# Tuning an antibody against a Roseivirga DUF4382 protein

The target was a DUF4382 domain-containing protein from Roseivirga, possibly just one domain of it. Its site lay mostly on beta strands, with some adjoining loops, and mixed charged, polar and hydrophobic side chains.

Target sequence: MKKLILSTFALLLVLSCSDEPAPFEAYPQTHDIRFTIEASDKRGSEIDLDIEGDNLDISWRSSSNDNLPLDISYPNTTVAYLTIATINYRDLSEVQVGVPFEPYTIKMTIRVDDEIVESKEVTISESGQVDFVNYSFQ

The starting antibody Fv: VH: EVQLVQSGAEVKKPGESLKISCKGSGYTFTKHDIGWVRQMPGKGLEWMGIIDPSDSDTRYSPSFQGQVTISADKSISTAYLQWSSLKASDTAMYYCARIRHFFRNIQFWGQGTLVTVSS VL: DIQMTQSPSSLSASVGDRVTITCRASQSVIFEFNWYQQKPGKAPKLLIYASSNLSSGVPSRFSGSGSGTDFTLTISSLQPEDFATYYCQQVRDYPATFGQGTKVEVK

Structure prediction before any mutation:
Amino acid sequence: MKKLILSTFALLLVLSCSDEPAPFEAYPQTHDIRFTIEASDKRGSEIDLDIEGDNLDISWRSSSNDNLPLDISYPNTTVAYLTIATINYRDLSEVQVGVPFEPYTIKMTIRVDDEIVESKEVTISESGQVDFVNYSFQ
Amino acid sequence: EVQLVQSGAEVKKPGESLKISCKGSGYTFTKHDIGWVRQMPGKGLEWMGIIDPSDSDTRYSPSFQGQVTISADKSISTAYLQWSSLKASDTAMYYCARIRHFFRNIQFWGQGTLVTVSS
Amino acid sequence: DIQMTQSPSSLSASVGDRVTITCRASQSVIFEFNWYQQKPGKAPKLLIYASSNLSSGVPSRFSGSGSGTDFTLTISSLQPEDFATYYCQQVRDYPATFGQGTKVEVK
Repeated sequence: MKKLILSTFALLLVLSCSDEPAPFEAYPQTHDIRFTIEASDKRGSEIDLDIEGDNLDISWRSSSNDNLPLDISYPNTTVAYLTIATINYRDLSEVQVGVPFEPYTIKMTIRVDDEIVESKEVTISESGQVDFVNYSFQ
Repeated sequence: EVQLVQSGAEVKKPGESLKISCKGSGYTFTKHDIGWVRQMPGKGLEWMGIIDPSDSDTRYSPSFQGQVTISADKSISTAYLQWSSLKASDTAMYYCARIRHFFRNIQFWGQGTLVTVSS
Repeated sequence: DIQMTQSPSSLSASVGDRVTITCRASQSVIFEFNWYQQKPGKAPKLLIYASSNLSSGVPSRFSGSGSGTDFTLTISSLQPEDFATYYCQQVRDYPATFGQGTKVEVK
């Protein structure tokens, strides 16, 4: 009895003394997740979107080379602690004999509940260049 | 939970055929490629090949082209690795792997299938 | 095919040591490069993807660096559970070749 009361009381005191819950106790959470990619030039691309976590494995793959600009949303998505949302980008610009690669920029943005949580602007300077951005739900 | 469950260990003789399996669960099977990795006793990891289960498009390492067949049956979420005529040098651990699209890393591995080929 | 030259092939270390393993690709793989840990009788475990990104659940004492052809895995303070074999892998081109492995042994 004394030992159980102390354990329960200590646990309750820890929880009641915090301005916010421990991260894992605040989960699962439901969020609107939005992925966007803007580009300075219209280029062929391969794009992959992932939302991966405990009992969650959402993926979207581009089915063609014509994907820019990209704007894809996953509303009402229930995520566990440390779920990761990722935008992956690969350049598939047409290669022309004797024409140097012309650099361009992309801006990859992840929004959660309409707030930008990650954004990355990247210069694509060589054929087949890969880049990504991700956000971990904590 | 994403899982890849492989068929059990095999003991075979040279010249016999063999087909081992890898069943995926906890995800949409056709959305991720399945790869096969060989590990000979006391040796490193060797990339054998990959299949897209949605259309059965396959690629092989040159070292394995014509030596094995990789296939999939998407109706039962299962990939296969097959030999028409085993050699003693095929003795190894064989892993299936769910290949992450894009980065092509392997977070999810099967438990492995030990194949022993001896006279 | 892209050849992966991993070094050293083995090393002996004590708990608390800083351990560095290198891998060189025969041609540029940009950032398309992974590191795995394998313990005897177990499937490999992903540590690092895209050259420098920790896989979920991997402790922060592991880090990856490099781009192009030269890549490094670092364990900042070796722990008892880190005695294992480590493999690099390029994934720029198929076949997605692995390095030969580095065995990290107790000194």

All structures and outcomes here were computed by modelling the interface, and none was measured. H: and L: mark the antibody's heavy and light chains, each numbered sequentially, and unprefixed residues belong to the target. The starting design, which the model could not place reliably, served as the first lead.

## Step 1: H:Phe103Tyr, L:Glu32Ser

With tyrosine in place of H:Phe103 and serine in place of L:Glu32, predicted affinity was lower. These substitutions added a hydroxyl in CDR-H3 and removed a charge in CDR-L1, but with placement still uncertain, no contacts explained the drop.

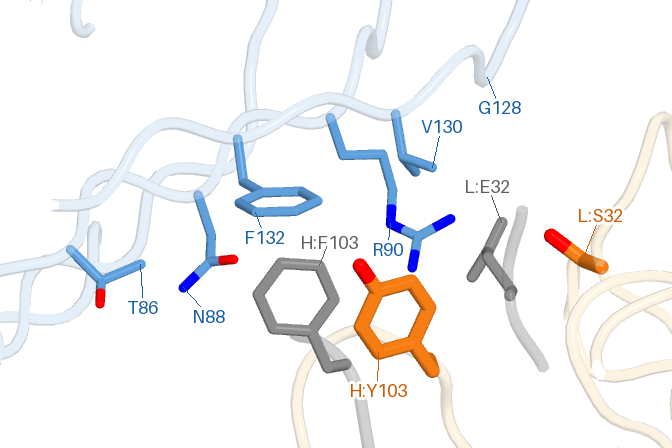
The H:Tyr103 and L:Ser32 substitutions near Arg90 and Phe132, with old side chains gray, new ones orange and target residues blue. Only one of the repeated predictions is pictured each time, with dashes for its possible hydrogen bonds; the description keeps to bonds found in a majority of the models.

## Step 2: H:Phe103Tyr, L:Glu32Gly

Tyrosine in place of H:Phe103, now with glycine in place of L:Glu32, also decreased computed affinity. Again no dependable binding geometry emerged, and the starting design remained the current lead.

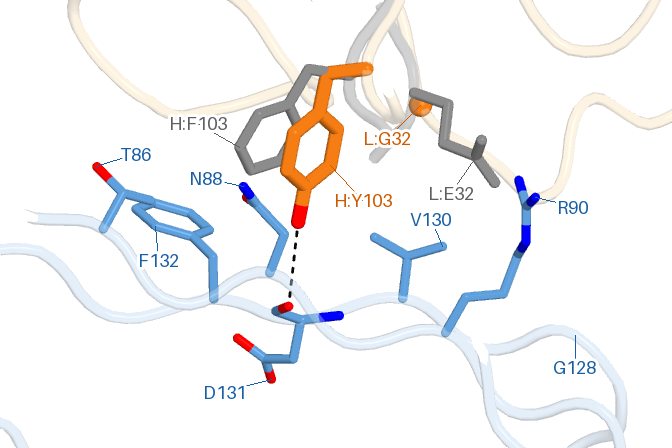
The H:Tyr103 and L:Gly32 substitutions near Arg90, Val130 and Phe132.

## Step 3: H:Phe103Leu

With leucine in place of H:Phe103, the antibody was predicted to bind more tightly, and this became the current lead. It now settled on the target, with the leucine against Phe132. A smaller aliphatic group may have fitted beside that ring better than another aromatic.

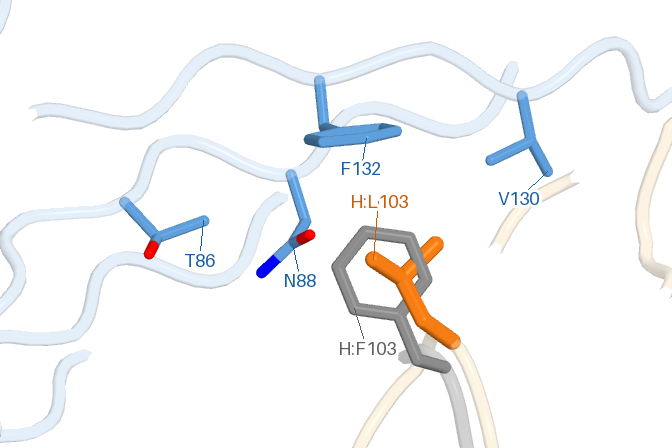
The H:Leu103 substitution near Asn88, Val130 and Phe132.

## Step 4: H:Thr28Tyr, H:Phe102Leu

Tyrosine in place of H:Thr28 and leucine in place of H:Phe102 were expected to weaken binding, and were dropped. In CDR-H1, position 28 lost its faint touch on Asp57. H:Leu102 added Ile47 packing and a backbone hydrogen bond to Asp48, but both it and L:Phe31 left Val130. These mixed changes identified no single cause.

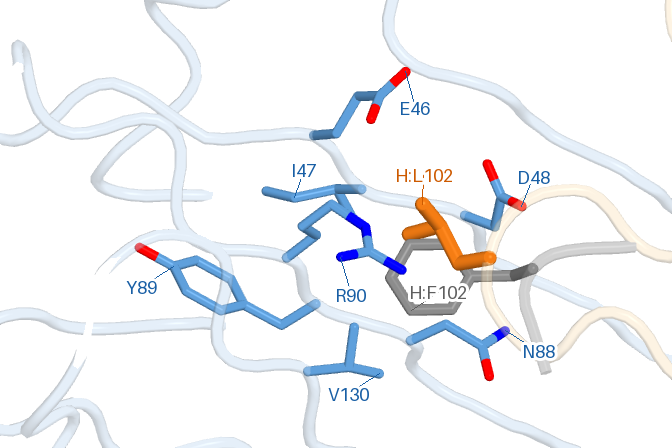
The H:Leu102 substitution among Ile47, Asp48, Tyr89 and Val130.

## Step 5: H:Arg100Thr, H:His101Tyr, H:Phe102Asp, H:Leu103Met

Threonine in place of H:Arg100, tyrosine in place of H:His101, aspartate in place of H:Phe102 and methionine in place of H:Leu103 were a large predicted loss. The rewritten CDR-H3 no longer docked reliably. Aspartate plausibly suited acidic Glu46 and Asp48 poorly, though it was not tested alone.

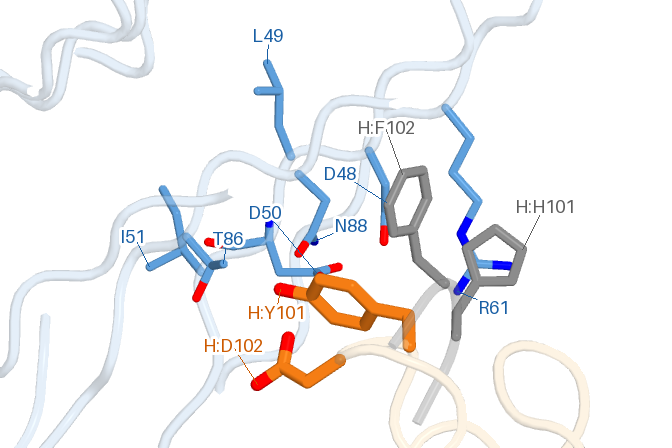
The H:Asp102 and H:Tyr101 substitutions, overlaid on the earlier pose near Asp48, Asp50 and Arg61.

## Step 6: H:Lys31Asn, H:Phe102Val

Asparagine in place of H:Lys31 and valine in place of H:Phe102 greatly improved predicted binding, and both were kept. The lysine had bonded to Asp57's backbone, whereas the asparagine hydrogen-bonded to Ser59's backbone and side chain and rested against Arg61.

H:Val102 gave up Val130, reached Ile47 and made backbone hydrogen bonds to Asp48 and Arg90. H:Thr30 and H:His101 gained backbone bonds too, to Arg61 and Asp48 respectively. Compact, strand-favoring valine may have helped the loop lie close, but the credit belonged to the pair.

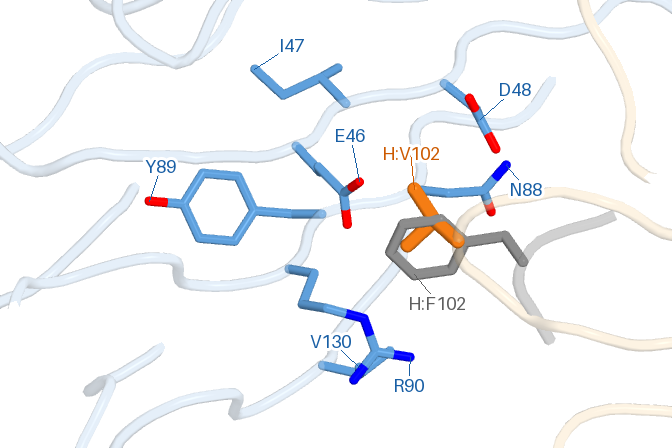
The H:Val102 substitution among Ile47, Asp48, Tyr89 and Arg90.

## Step 7: H:Gln107Arg, L:Ile30Lys

After arginine in place of H:Gln107 and lysine in place of L:Ile30, modelled affinity was higher, giving a new lead. In CDR-H3, a hydrogen bond to Glu52 became a salt bridge. In CDR-L1, a glancing contact with Glu126 became another. Matching these acids apparently outweighed a lost salt bridge between L:Glu32 and Arg90 and reduced H:Val102 packing.

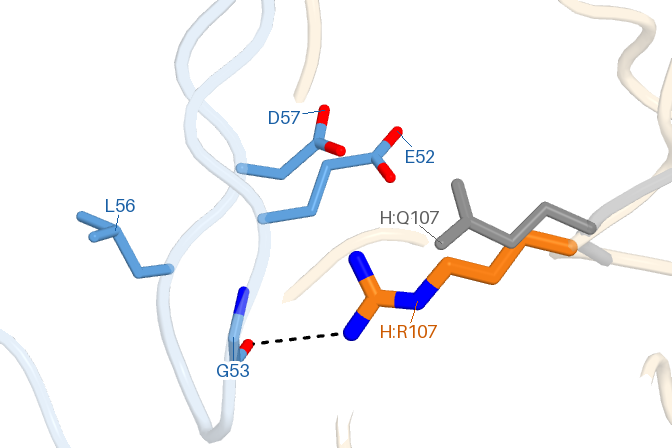
The H:Arg107 substitution near Glu52 and Asp57.

## Step 8: H:His101Ile, L:Ser52Asp

Isoleucine in place of H:His101 and aspartate in place of L:Ser52 decreased computed affinity, so the current lead stood. Isoleucine packed against Glu46, Asp48 and Arg61, but lost histidine's hydrogen bonds to Glu46 and Arg61 and the backbone bond to Asp48, a possible cause. L:Asp52, in CDR-L2, stayed clear of the target, as serine had.

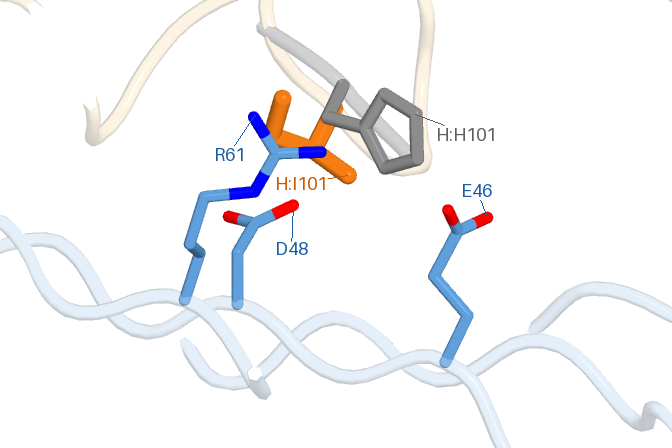
The H:Ile101 substitution beside Glu46, Asp48 and Arg61.

## Step 9: H:His32Phe, H:Asp33Tyr, H:Arg100Pro, H:His101Ile

With phenylalanine in place of H:His32, tyrosine in place of H:Asp33, proline in place of H:Arg100 and isoleucine in place of H:His101, predicted binding was tighter. All four were carried forward.

H:Phe32 firmed up a light contact with Ser59, while H:Tyr33 only brushed Glu46 and Arg61. Proline surrendered arginine's salt bridges to Asp50 and Glu52. Yet isoleucine now kept the backbone bond to Asp48, H:Val102 regained Ile47, and L:Glu32 paired with Arg90 again. Proline may have stiffened the loop in a useful shape, though its effect was not isolated.

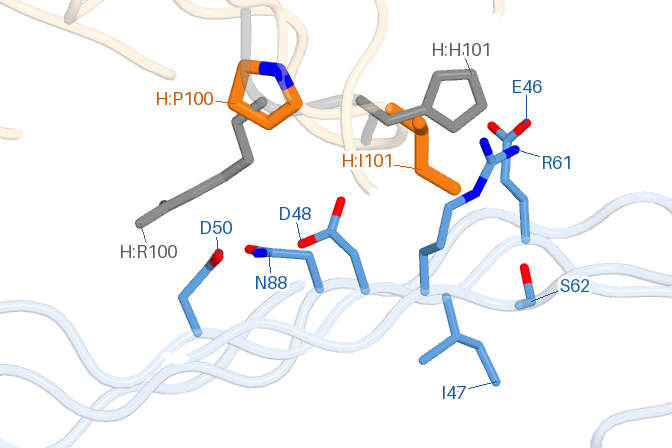
The H:Ile101 and H:Pro100 substitutions near Glu46, Asp48, Asp50 and Arg61.

## Step 10: L:Glu32Leu

Leucine in place of L:Glu32 was expected to weaken binding sharply, and was rejected. Glutamate had paired with Arg90 and packed against Val130, whereas leucine merely grazed Asp48. The antibody shifted, and H:Asn31 lost Ser59. This lone substitution suggested that the acid helped position the whole Fv.

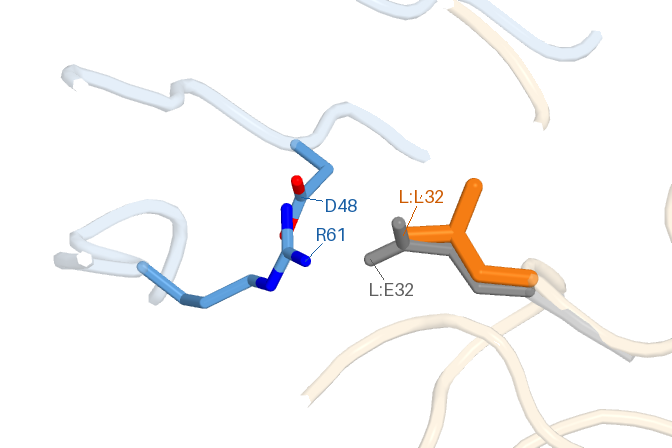
The L:Leu32 substitution near Asp48 and Arg61, with the old binder overlaid on the new pose.

## Step 11: H:Val102Thr, H:Arg104Met

Threonine in place of H:Val102 and methionine in place of H:Arg104 were a large predicted loss. Threonine kept the backbone bonds and added a hydrogen bond to Asp48, but packed only against Asn88. Methionine removed a positive charge close to Arg90 without making a contact. Though shaped like valine, threonine may have been too polar here.

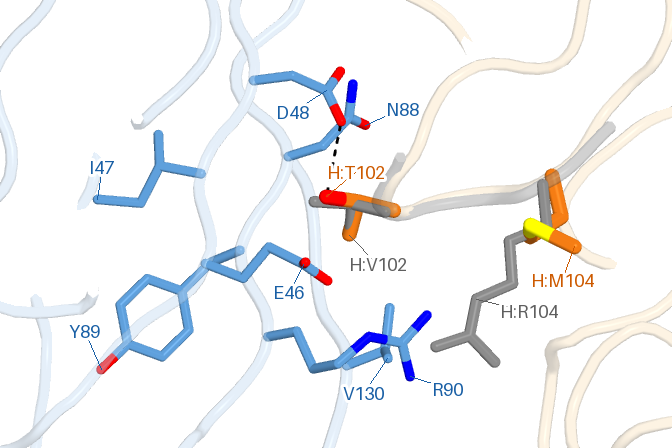
The H:Thr102 and H:Met104 substitutions near Asp48, Asn88 and Arg90.

## Step 12: H:Arg104Lys, L:Arg92Asp

Lysine in place of H:Arg104 and aspartate in place of L:Arg92 made little difference to predicted binding, and the current lead stayed. Lysine preserved the like charge beside Arg90, and position 92 in CDR-L3 lost only faint contacts with Ser127 and Gly128. Extra packing by H:Leu103 and L:Phe31 perhaps offset H:Ile101's lost backbone bond.

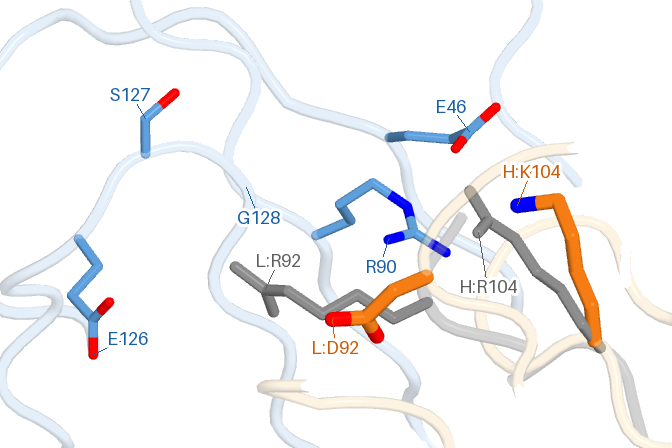
The H:Lys104 and L:Asp92 substitutions near Arg90, Glu126 and Ser127.

## Step 13: H:Arg98Tyr, L:Ala50Gly

After tyrosine in place of H:Arg98 and glycine in place of L:Ala50, modelled affinity was much lower. At the base of CDR-H3, the salt bridge to Asp57 dwindled to a light touch. In CDR-L2, removing alanine's methyl ended its packing on Phe132. Either loss could have mattered, despite a new H:Arg107 salt bridge to Asp50.

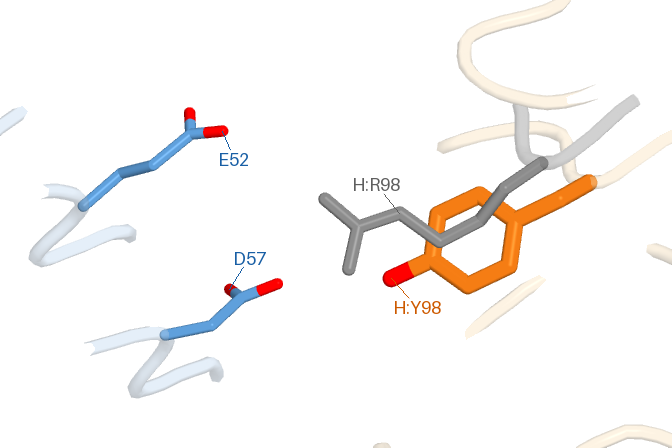
The H:Tyr98 substitution near Glu52 and Asp57.

## Step 14: H:Pro100Ser, H:Ile101Phe, H:Arg104Lys, L:Glu32Tyr

Serine in place of H:Pro100, phenylalanine in place of H:Ile101, lysine in place of H:Arg104 and tyrosine in place of L:Glu32 greatly decreased computed affinity. Serine and lysine made no lasting contacts. Phenylalanine, perhaps too bulky, held only Arg61, losing Glu46 and Asp48. Tyrosine kept Val130 but could not replace the salt bridge to Arg90.

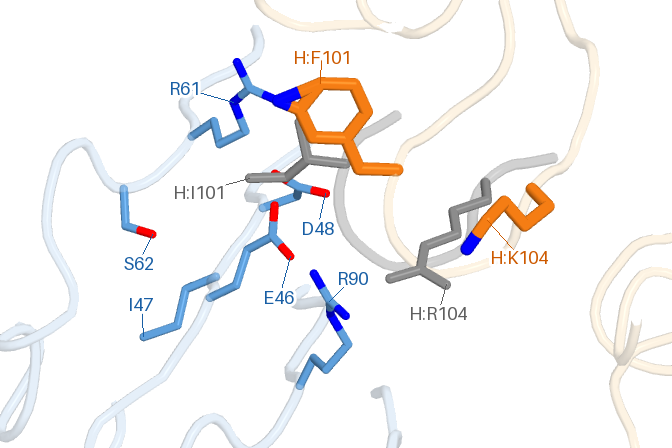
The H:Phe101 and H:Lys104 substitutions near Glu46, Asp48, Arg61 and Arg90.

## Step 15: H:Thr30Tyr, H:Ile101Asn

With tyrosine in place of H:Thr30 and asparagine in place of H:Ile101, predicted binding was far weaker. Position 30 kept its backbone bond to Arg61. Asparagine retained Glu46 and Asp48, and traded packing on Arg61 for a hydrogen bond. These modest changes did not explain so large a fall.

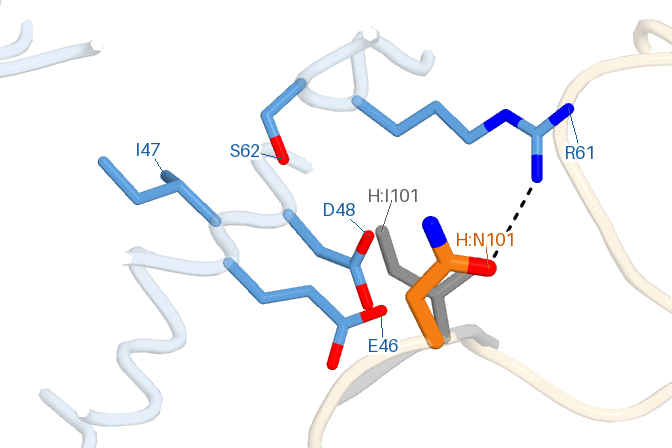
The H:Asn101 substitution beside Glu46, Asp48 and Arg61.

## Step 16: H:Ile101Lys, L:Arg92Leu

Lysine in place of H:Ile101 and leucine in place of L:Arg92 were expected to weaken binding severely. The antibody moved, position 101 exchanged its contacts for a backbone bond to Arg90, and CDR-H1 lost hydrogen bonds to Ser59 and Arg61. Leucine lost arginine's faint contacts. Despite the nearby acids, Arg61 may have repelled the lysine.

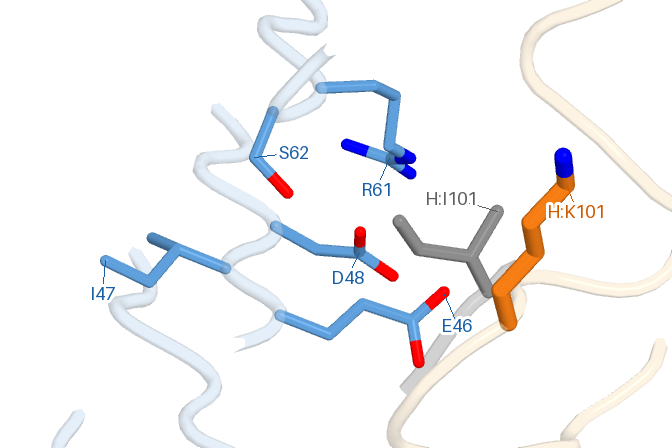
The H:Lys101 substitution near Glu46, Asp48 and Arg61.

## Step 17: H:Thr28Arg, H:Asp52Pro

Arginine in place of H:Thr28 and proline in place of H:Asp52 were a large predicted loss. Arginine found no partner where threonine had grazed Ser59. Proline removed CDR-H2's salt bridge to Arg61 and may also have distorted that loop.

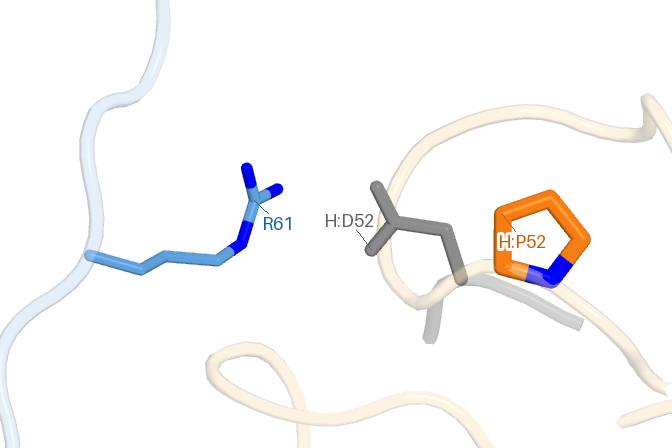
The H:Pro52 substitution near Arg61.

## The final design

The lead from step 9 was the best overall, with a confidently modelled interface and much stronger predicted binding than the start. It carried H:Asn31, H:Phe32, H:Tyr33, H:Pro100, H:Ile101, H:Val102, H:Leu103, H:Arg107 and L:Lys30.

Final sequence: VH: EVQLVQSGAEVKKPGESLKISCKGSGYTFTNFYIGWVRQMPGKGLEWMGIIDPSDSDTRYSPSFQGQVTISADKSISTAYLQWSSLKASDTAMYYCARIPIVLRNIRFWGQGTLVTVSS VL: DIQMTQSPSSLSASVGDRVTITCRASQSVKFEFNWYQQKPGKAPKLLIYASSNLSSGVPSRFSGSGSGTDFTLTISSLQPEDFATYYCQQVRDYPATFGQGTKVEVK

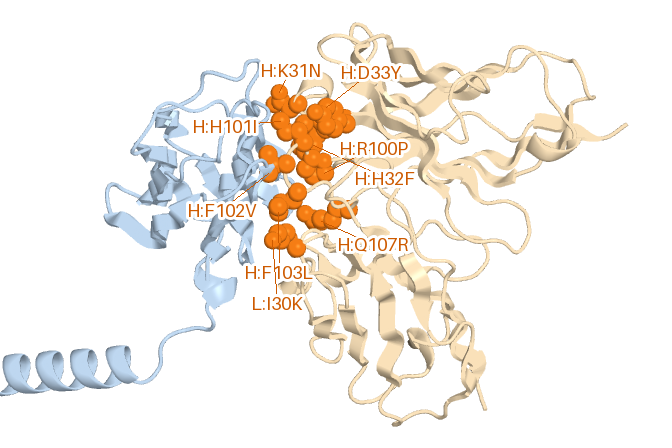
The final complex, with the target pale blue, the binder pale orange and side chains differing from the start as orange spheres.

## What this target wants from a binder

The predictions favored a compact, aliphatic CDR-H3 tip. H:Ile101 lay against Glu46, Asp48 and Arg61, H:Val102 covered Ile47, Asn88 and Tyr89, and H:Leu103 met Phe132, alongside L:Tyr49, L:Ala50 and L:Asn53. Backbone hydrogen bonds tied the tip to Asp48 and Arg90. Isoleucine depended on context, gaining only in the company of H:Phe32, H:Tyr33 and H:Pro100.

Around this core, they favored complementary charges: acids at L:32 for Arg90 and H:52 for Arg61, and bases at H:98 for Asp57, H:107 for Glu52 and L:30 for Glu126. A small hydrogen-bonding side chain at H:31 suited Ser59.

They disfavored variants that removed those charges, put polar residues at H:102, replaced H:Ile101 with aromatic, polar or basic residues, or enlarged H:28. Most of these substitutions came in combinations, so the clearest single lessons were to use leucine rather than phenylalanine at H:103 and to avoid trading the acid at L:32 for leucine.